The target is a bacterial acetyltransferase.

Target sequence: MNEVRDNRAEQEFTLEVDGERAVAAYQLYGDEIVFTHTVVPPAIEGRGVGSRLIRVALDSARDRGLKVLPQCPFVADFIRKHPGYRDLVG

Starting minibinder sequence: DKELKRVEKEYKYYSKIAESLYRLYKYLENRGGRYSASLIRIAEREWKKYHKISTKKFRKYREYKRLLQ

Backbone model:
Amino acid sequence: MNEVRDNRAEQEFTLEVDGERAVAAYQLYGDEIVFTHTVVPPAIEGRGVGSRLIRVALDSARDRGLKVLPQCPFVADFIRKHPGYRDLVG
Amino acid sequence: DKELKRVEKEYKYYSKIAESLYRLYKYLENRGGRYSASLIRIAEREWKKYHKISTKKFRKYREYKRLLQ
């Protein structure tokens, strides 16, 4: 089952596709979540994996009442393209 | 604001470098003993170096953005 997982001990969201692992790393500071790195292996690029990963991560931040700090350019760009998430940005 | 855009460009520049180095570090680490511990350690060190720079630039960007709201 290809589901996005929140690996809280490692502070990363992960999604496995075709044996490859995409990662969205974060750091929590109180009520703020800082997205620091997003890595999609070349073998699964261009398939919407990064977007699916970040959508779930941002929905999770909303559900938890966290302010999002998009240090990662991929996340910053994703939010720019999807205005429904702009209210999360701290 | 010209300064806000400059700081935004700077943090994004260093963040992309840090991300590339993070990817390299994880690739080397995941290959087990195929690569020397010294090489893995160097990749980790370079990643952390640029991550720290990116973090400082990002903090500056946040502060500017907050002041201009």
């Amino acid at each position: 089952m290809n589901e996005v997982r929140d690996n809280r001990a490692e502070q990363e969201f992960t999604l496995e596709v075709d044996g490859e692992r995409a990662v969205a790393a974060y750091q929590l500071y109180g009520d703020e979540i800082v997205f620091t790195h997003t890595v999609v292996p070349p073998a699964i690029e261009g398939r919407g994996v990064g977007s699916r990963l970040i959508r779930v991560a941002l929905d999770s931040a909303r559900d938890r009442g966290l302010k999002v700090l998009p240090q990662c350019p991929f996340v910053a760009d994703f939010i720019r393209k999807h205005p429904g998430y702009r209210d999360l940005v701290g | 604001d010209k300064e806000l855009k400059r700081v935004e460009k700077e943090y994004k520049y260093y963040s992309k470098i840090a991300e590339s180095l993070y990817r390299l570090y994880k690739y080397l680490e995941n290959r087990g003993g195929r690569y020397s511990a010294s090489l893995i350690r160097i990749a980790e060190r370079e990643w952390k170096k640029y991550h720290k720079i990116s973090t400082k630039k990002f903090r500056k960007y946040r502060e500017y953005k907050r002041l201009l709201q």

Every complex described here is a computed model, and every binding outcome is a prediction drawn from those models rather than a measurement.

Does swapping the binder's Ala18 to Asn improve or worsen binding to the target?

Prediction: It worsens it. Ala18, in the first helix, only grazes the target's His37, and with Asn there the binder cannot be placed reliably. The site may lack room for a larger side chain. The starting design remains the incumbent, the best design so far and the basis for the next mutant.

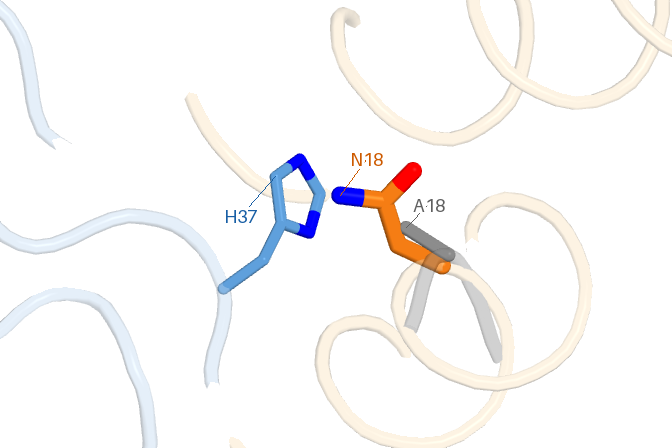
Ala18 to Asn beside the target's His37, with the old side chain in gray, the new one in orange and the target residue in blue. In every panel, a dashed line is a polar contact in that particular model; the text counts only contacts that most of the models share.

How is the favorability of binding affected by swapping Tyr11 to Phe, Ala18 to Leu and Ser54 to Ala together?

Prediction: It drops sharply, and the swaps are discarded. In the incumbent, Tyr11 on the first helix rests against the target's Gln71, while Ser54 on the second hydrogen-bonds to it. The mutant removes both hydroxyls, adds bulk at position 18 and has no dependable binding position. No single swap can be assigned the blame.

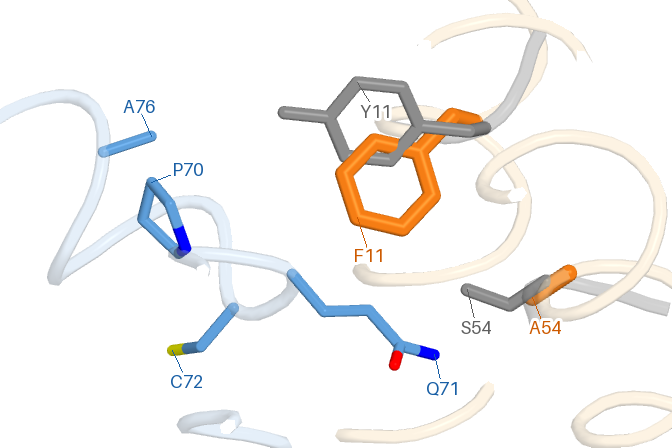
Tyr11 to Phe and Ser54 to Ala, overlaid on the earlier design's pose near the target's Pro70, Gln71, Cys72 and Ala76.

Does Tyr11 to Trp help or hurt?

Prediction: It helps, and this mutant becomes the incumbent. Where Tyr lies against the target's Gln71 alone, the larger indole also reaches Pro73 and Ala76 and hydrogen-bonds to the Gln71 backbone. A broad ring with its own hydrogen-bond donor seems to suit this patch. Elsewhere, the binder's Tyr22 gains a hydrogen bond to the target's Glu12, while its Ser54 loses the one to Gln71.

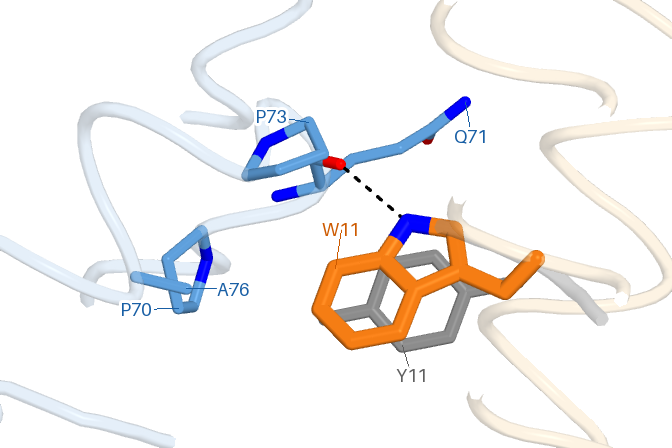
Tyr11 to Trp, with the target's Pro70, Gln71, Pro73 and Ala76.

Does Glu19 to Asn leave binding unchanged?

Prediction: No, binding goes up greatly, and Asn19 is carried forward. Glu19, in the first helix, only skims the target's His37, Thr38 and Val39. Asn settles against His37 and hydrogen-bonds to the Thr38 backbone, suggesting that a short, neutral amide fits this strand better than a longer acid. The binder's Trp47 also comes to rest on His37, and its Ser54 regains the bond to the target's Gln71.

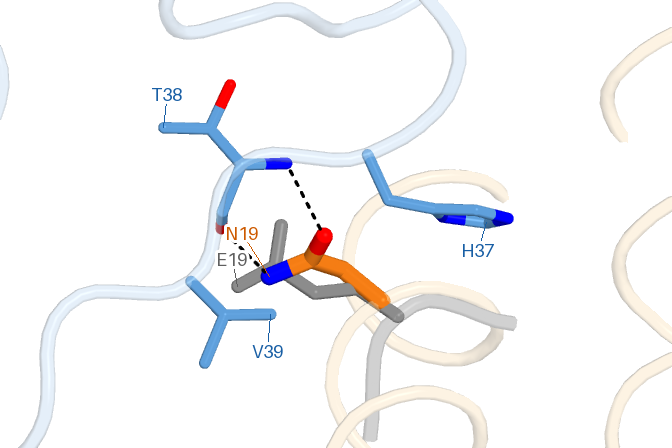
Glu19 to Asn, with the target's His37, Thr38 and Val39.

Were the binder to carry Trp11 to Val, how would it fare relative to the incumbent?

Prediction: Likely worse, so Trp11 stays. Trp contacts the target's Gln71 and Ala76 and bonds to the Gln71 backbone, whereas Val, short and without a side-chain donor, hardly reaches Gln71. A hydrogen bond from the binder's Arg62 to the backbone of the target's Gly90 also disappears. Being hydrophobic is apparently not enough at position 11.

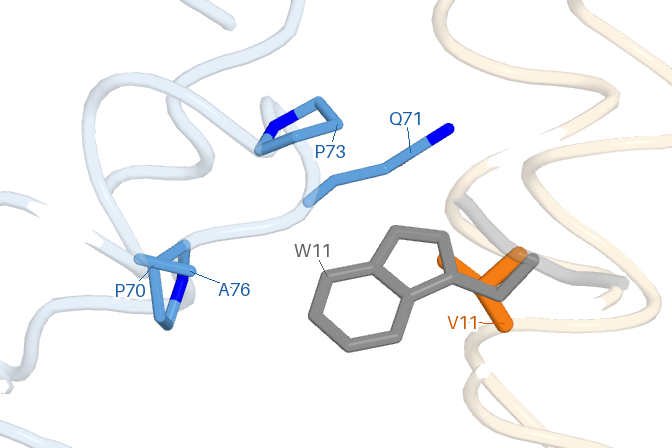
Trp11 to Val, with the target's Pro70, Gln71, Pro73 and Ala76.

What do Tyr22 to Phe, Ser54 to Ala and Thr55 to Ser do to the strength of the complex?

Prediction: Nothing notable, and the incumbent stands. On the first helix, Phe22 covers the target's Ala25, His37 and Val39 just as Tyr does. On the second, Ser55 preserves Thr's hydrogen bond to the target's Gln71, while Ala54 gives up its own. The hydroxyls at binder positions 22 and 54 look dispensable, at least in this combination.

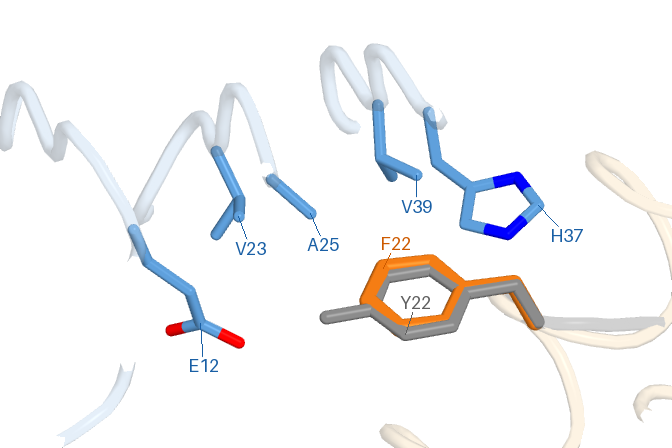
Tyr22 to Phe, with the target's Glu12, Val23, Ala25, His37 and Val39.

Can you tell whether Tyr22 to Leu, Ser54 to Gln and Phe58 to Thr together improve or worsen binding?

Prediction: They worsen it severely and are dropped. In the incumbent, Tyr22 covers the target's Ala25, His37 and Val39, Ser54 bonds to its Gln71, and Phe58, on the second helix, lies across its Leu69, Pro70 and Gln71. The mutant sits differently, with none of the new residues in lasting contact. Losing both aromatic rings is a plausible cause, though the swaps are not separated here.

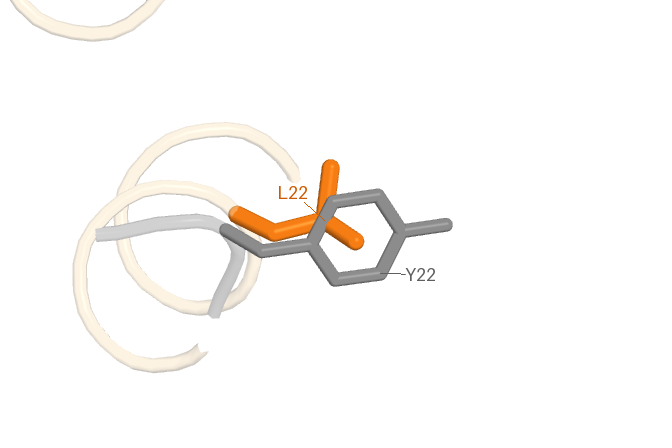
Tyr22 to Leu, with the old binder overlaid on the new pose and no target residue near enough to draw.

How does the favorability of binding respond to Ala18 to Ser, Thr55 to Gln and Arg62 to His?

Prediction: It falls steeply, so none is kept. Ser18 still brushes the target's His37, Gln55 still bonds to its Gln71 and now leans on it too, and His62 retains Arg's contact with its Leu69 and bond to its Gly90 backbone. The binder's Ser54 loses its bond to Gln71, but earlier mutants tolerate that loss, so the contacts do not explain a drop this large.

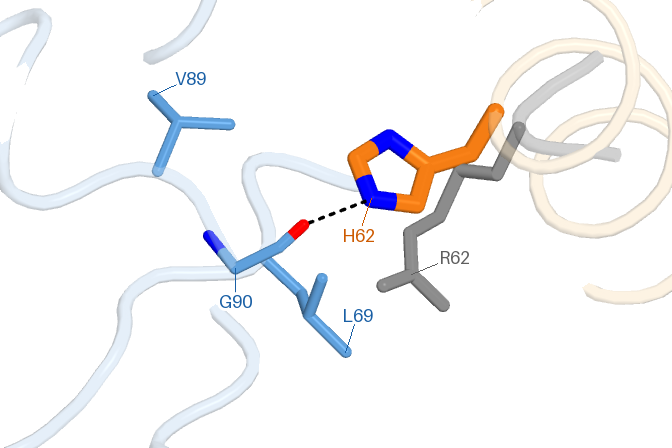
Arg62 to His, with the target's Leu69, Val89 and Gly90.

Does Ser20 to Glu help or hurt?

Prediction: Neither, and Ser20 remains. This first-helix position makes no persistent contact with the target as Ser or as Glu, which is probably why the added charge matters so little.

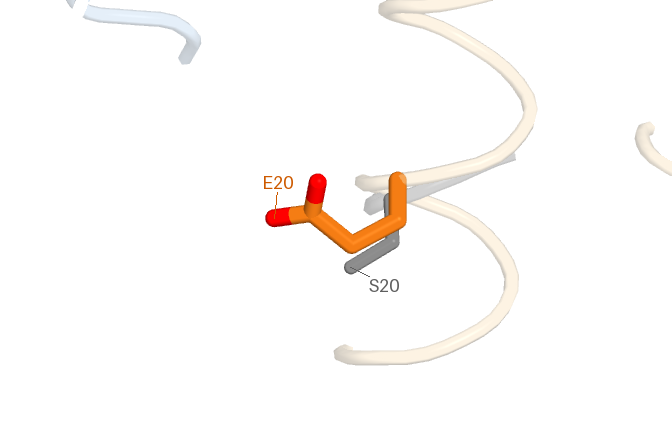
Ser20 to Glu, with no target residue near enough to draw.

Do Tyr22 to Phe, Arg23 to Ala and His51 to Leu leave binding unchanged?

Prediction: No, binding goes up, and all three enter the incumbent. Phe22 keeps the ring's contacts with the target's Ala25, His37 and Val39 and adds Val23. The binder's Ala23 still touches Val39, though it lacks Arg's hydrogen bond to the backbone of the target's Val40. On the second helix, Leu51 takes over from His against the target's Thr36. Less polar side chains may suit this strand surface, but the credit belongs to the set.

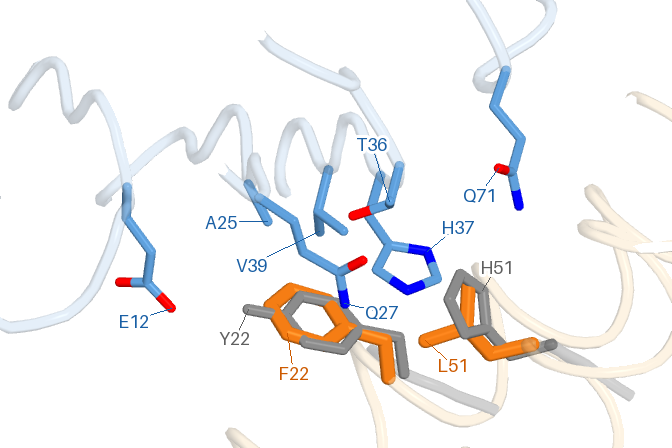
Tyr22 to Phe and His51 to Leu, with target residues including Ala25, Thr36, His37 and Val39.

Were the binder to carry Ala18 to Gln, how would it compare with the incumbent?

Prediction: Likely far worse, so Ala18 stays. Gln makes more contact than Ala, pressing on the target's His37 and hydrogen-bonding to both that residue and the Thr36 backbone. However, the binder's neighboring Asn19 loses its hydrogen bond and its packing with His37. The new contacts seem to come at the expense of more valuable ones.

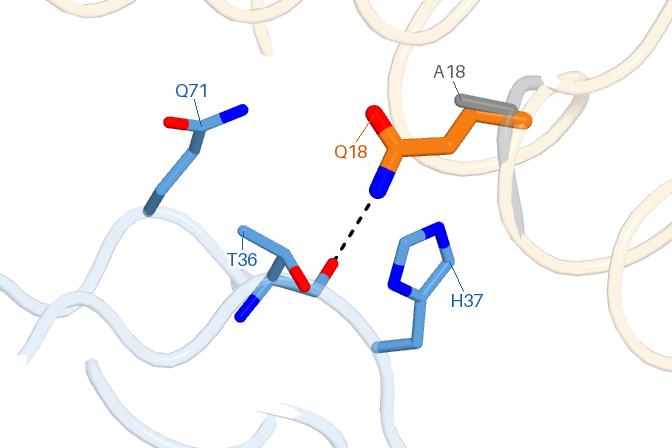
Ala18 to Gln, with the target's Thr36, His37 and Gln71.

What does Glu10 to Leu do to the strength of the complex?

Prediction: Nothing of note, and the swap is not retained. Although position 10 adjoins Trp11 in the binder's first helix, neither the acid nor the hydrophobic side chain engages the target consistently.

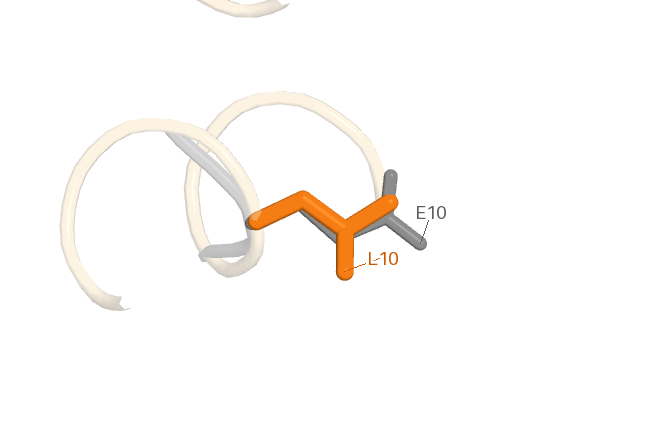
Glu10 to Leu, with no target residue within drawing range.

Does Phe58 to Ser improve or worsen binding to the target?

Prediction: It worsens it greatly, and Phe58 is kept. The ring spans the target's Leu69, Pro70 and Gln71, while Ser reaches only Gln71. The binder's Thr55 gains some packing against Gln71, but its Asn19 no longer rests on the target's His37. This lone swap suggests that covering the nonpolar Leu69 and Pro70 is important.

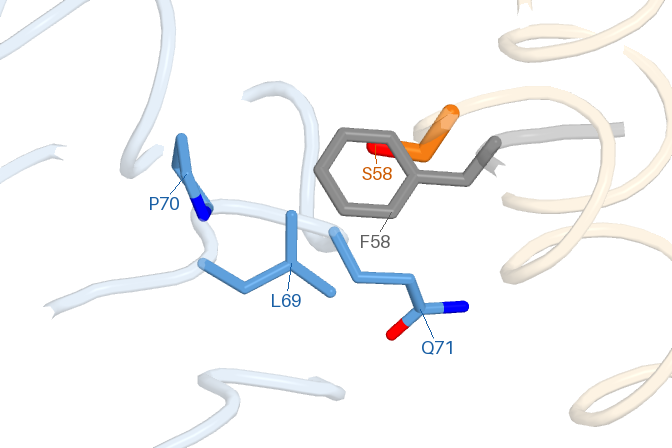
Phe58 to Ser, with the target's Leu69, Pro70 and Gln71.

How is the favorability of binding affected by Leu21 to Tyr?

Prediction: It is essentially unaffected, and the incumbent holds. Neither side chain at this first-helix position stays in touch with the target, so the added ring presumably has no surface to cover.

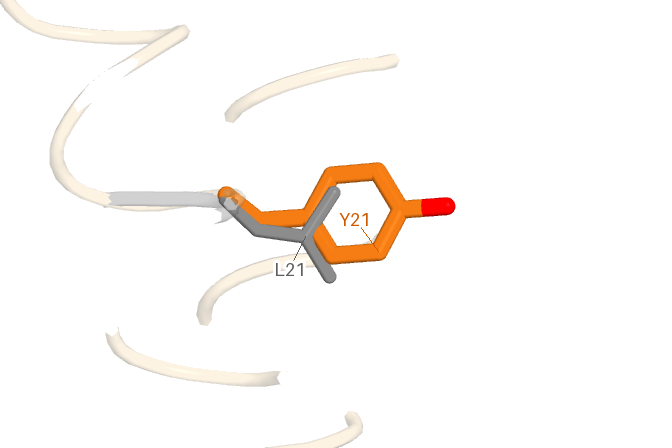
Leu21 to Tyr, with no target residue close enough to show.

Do Lys5 to Asp, Ser15 to Ala and Ser38 to Ala help or hurt?

Prediction: Neither, so they are left behind. Binder positions 5, in the first helix, and 38, in the second, have no stable target contact before or after. Ala15 sits against the target's Pro73 as Ser does, suggesting that this contact needs no hydroxyl.

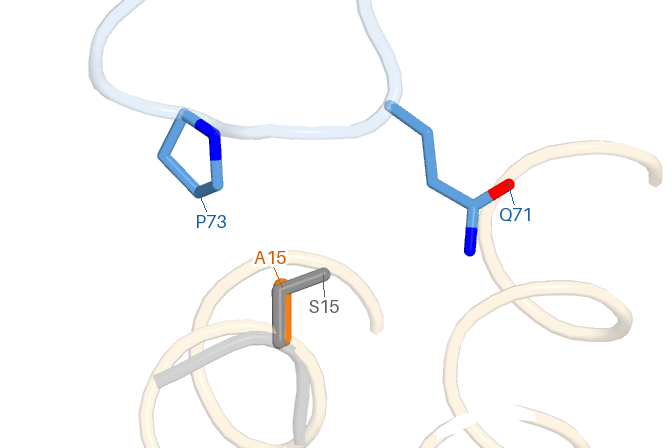
Ser15 to Ala, with the target's Gln71 and Pro73.

Does Phe22 to Asp leave binding unchanged?

Prediction: No, binding goes down sharply, and Phe22 stays. Phe covers the target's Val23, Ala25, His37 and Val39, whereas the Asp mutant yields no trustworthy arrangement of the complex. A small acid is probably a poor match for this largely nonpolar patch, and the target's nearby Glu12 may repel it.

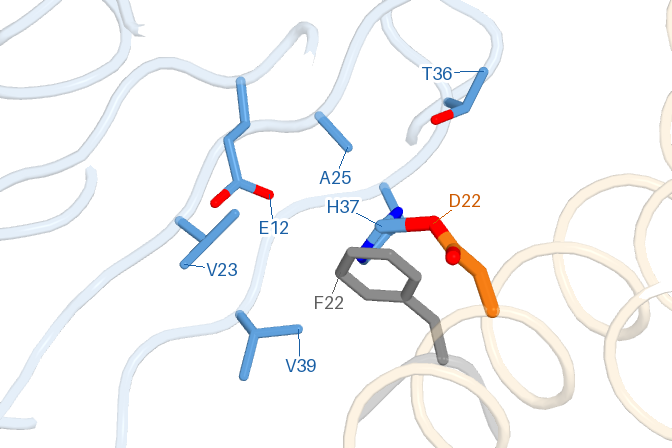
Phe22 to Asp, with the target's Glu12, Val23, Ala25, Thr36, His37 and Val39.

Were the binder to carry Ala18 to Ile, Phe22 to Asn and Leu51 to Gln, how would it fare relative to the incumbent?

Prediction: Likely far worse, and the incumbent is unchanged. The swaps add bulk beside the target's His37, remove the ring from the patch around its Val39, and put an amide where Leu meets its Thr36. Any of these could contribute, but the mutant's placement is too uncertain to reveal its contacts.

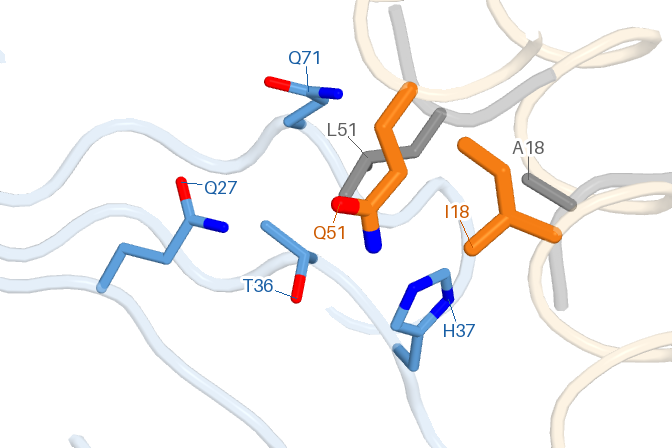
Leu51 to Gln and Ala18 to Ile, overlaid on the earlier design's pose near the target's Gln27, Thr36, His37 and Gln71.

The best design overall carries Tyr11 to Trp, Glu19 to Asn, Tyr22 to Phe, Arg23 to Ala and His51 to Leu. It is predicted to bind far better than the starting design, and its interface is modelled with confidence.

Final sequence: DKELKRVEKEWKYYSKIANSLFALYKYLENRGGRYSASLIRIAEREWKKYLKISTKKFRKYREYKRLLQ

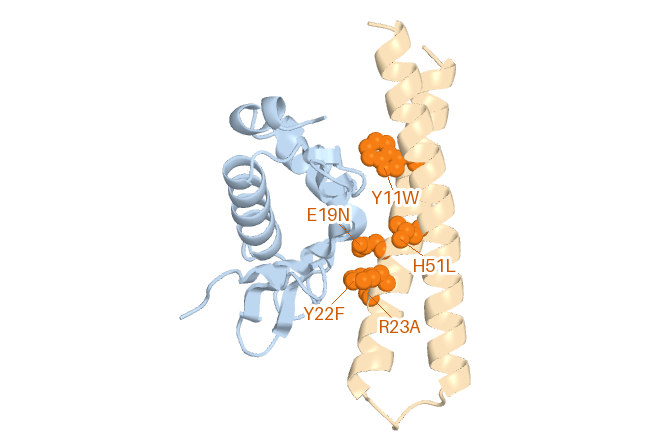
The whole final complex, with the target in pale blue, the binder in pale orange and the side chains that differ from the start as orange spheres.

Against this target, the predictions favor aromatic side chains at binder positions 11, 22 and 58. Trp11 covers the target's Gln71, Pro73 and Ala76 and bonds to the Gln71 backbone, outdoing both Tyr and Val. Phe or Tyr at position 22 suits the patch around the target's Ala25, His37 and Val39, and Phe58 covers its Leu69 and Pro70. They also strongly favor Asn at position 19, bonding to the target's His37 and Thr38 backbone, with a small Ala beside it at position 18.

In supporting roles, the binder's Ala23 and Leu51 are favored as a set with Phe22. Its Trp47 engages the target's His37, its Lys26 forms a salt bridge with Glu12 and its Lys12 rests on Pro73, though these go untested. The binder's Ser54 and Thr55 bond to the target's Gln71, and its Arg62 to the Gly90 backbone. Within the combinations tried, Ala is tolerated at positions 15 and 54, and Ser at 55.

The predictions argue against enlarging position 18, even when that adds hydrogen bonds, and against replacing the rings at 11, 22 or 58 with small or polar side chains. Swaps at binder positions that do not engage the target, such as 5, 10, 20, 21 and 38, are expected to change little.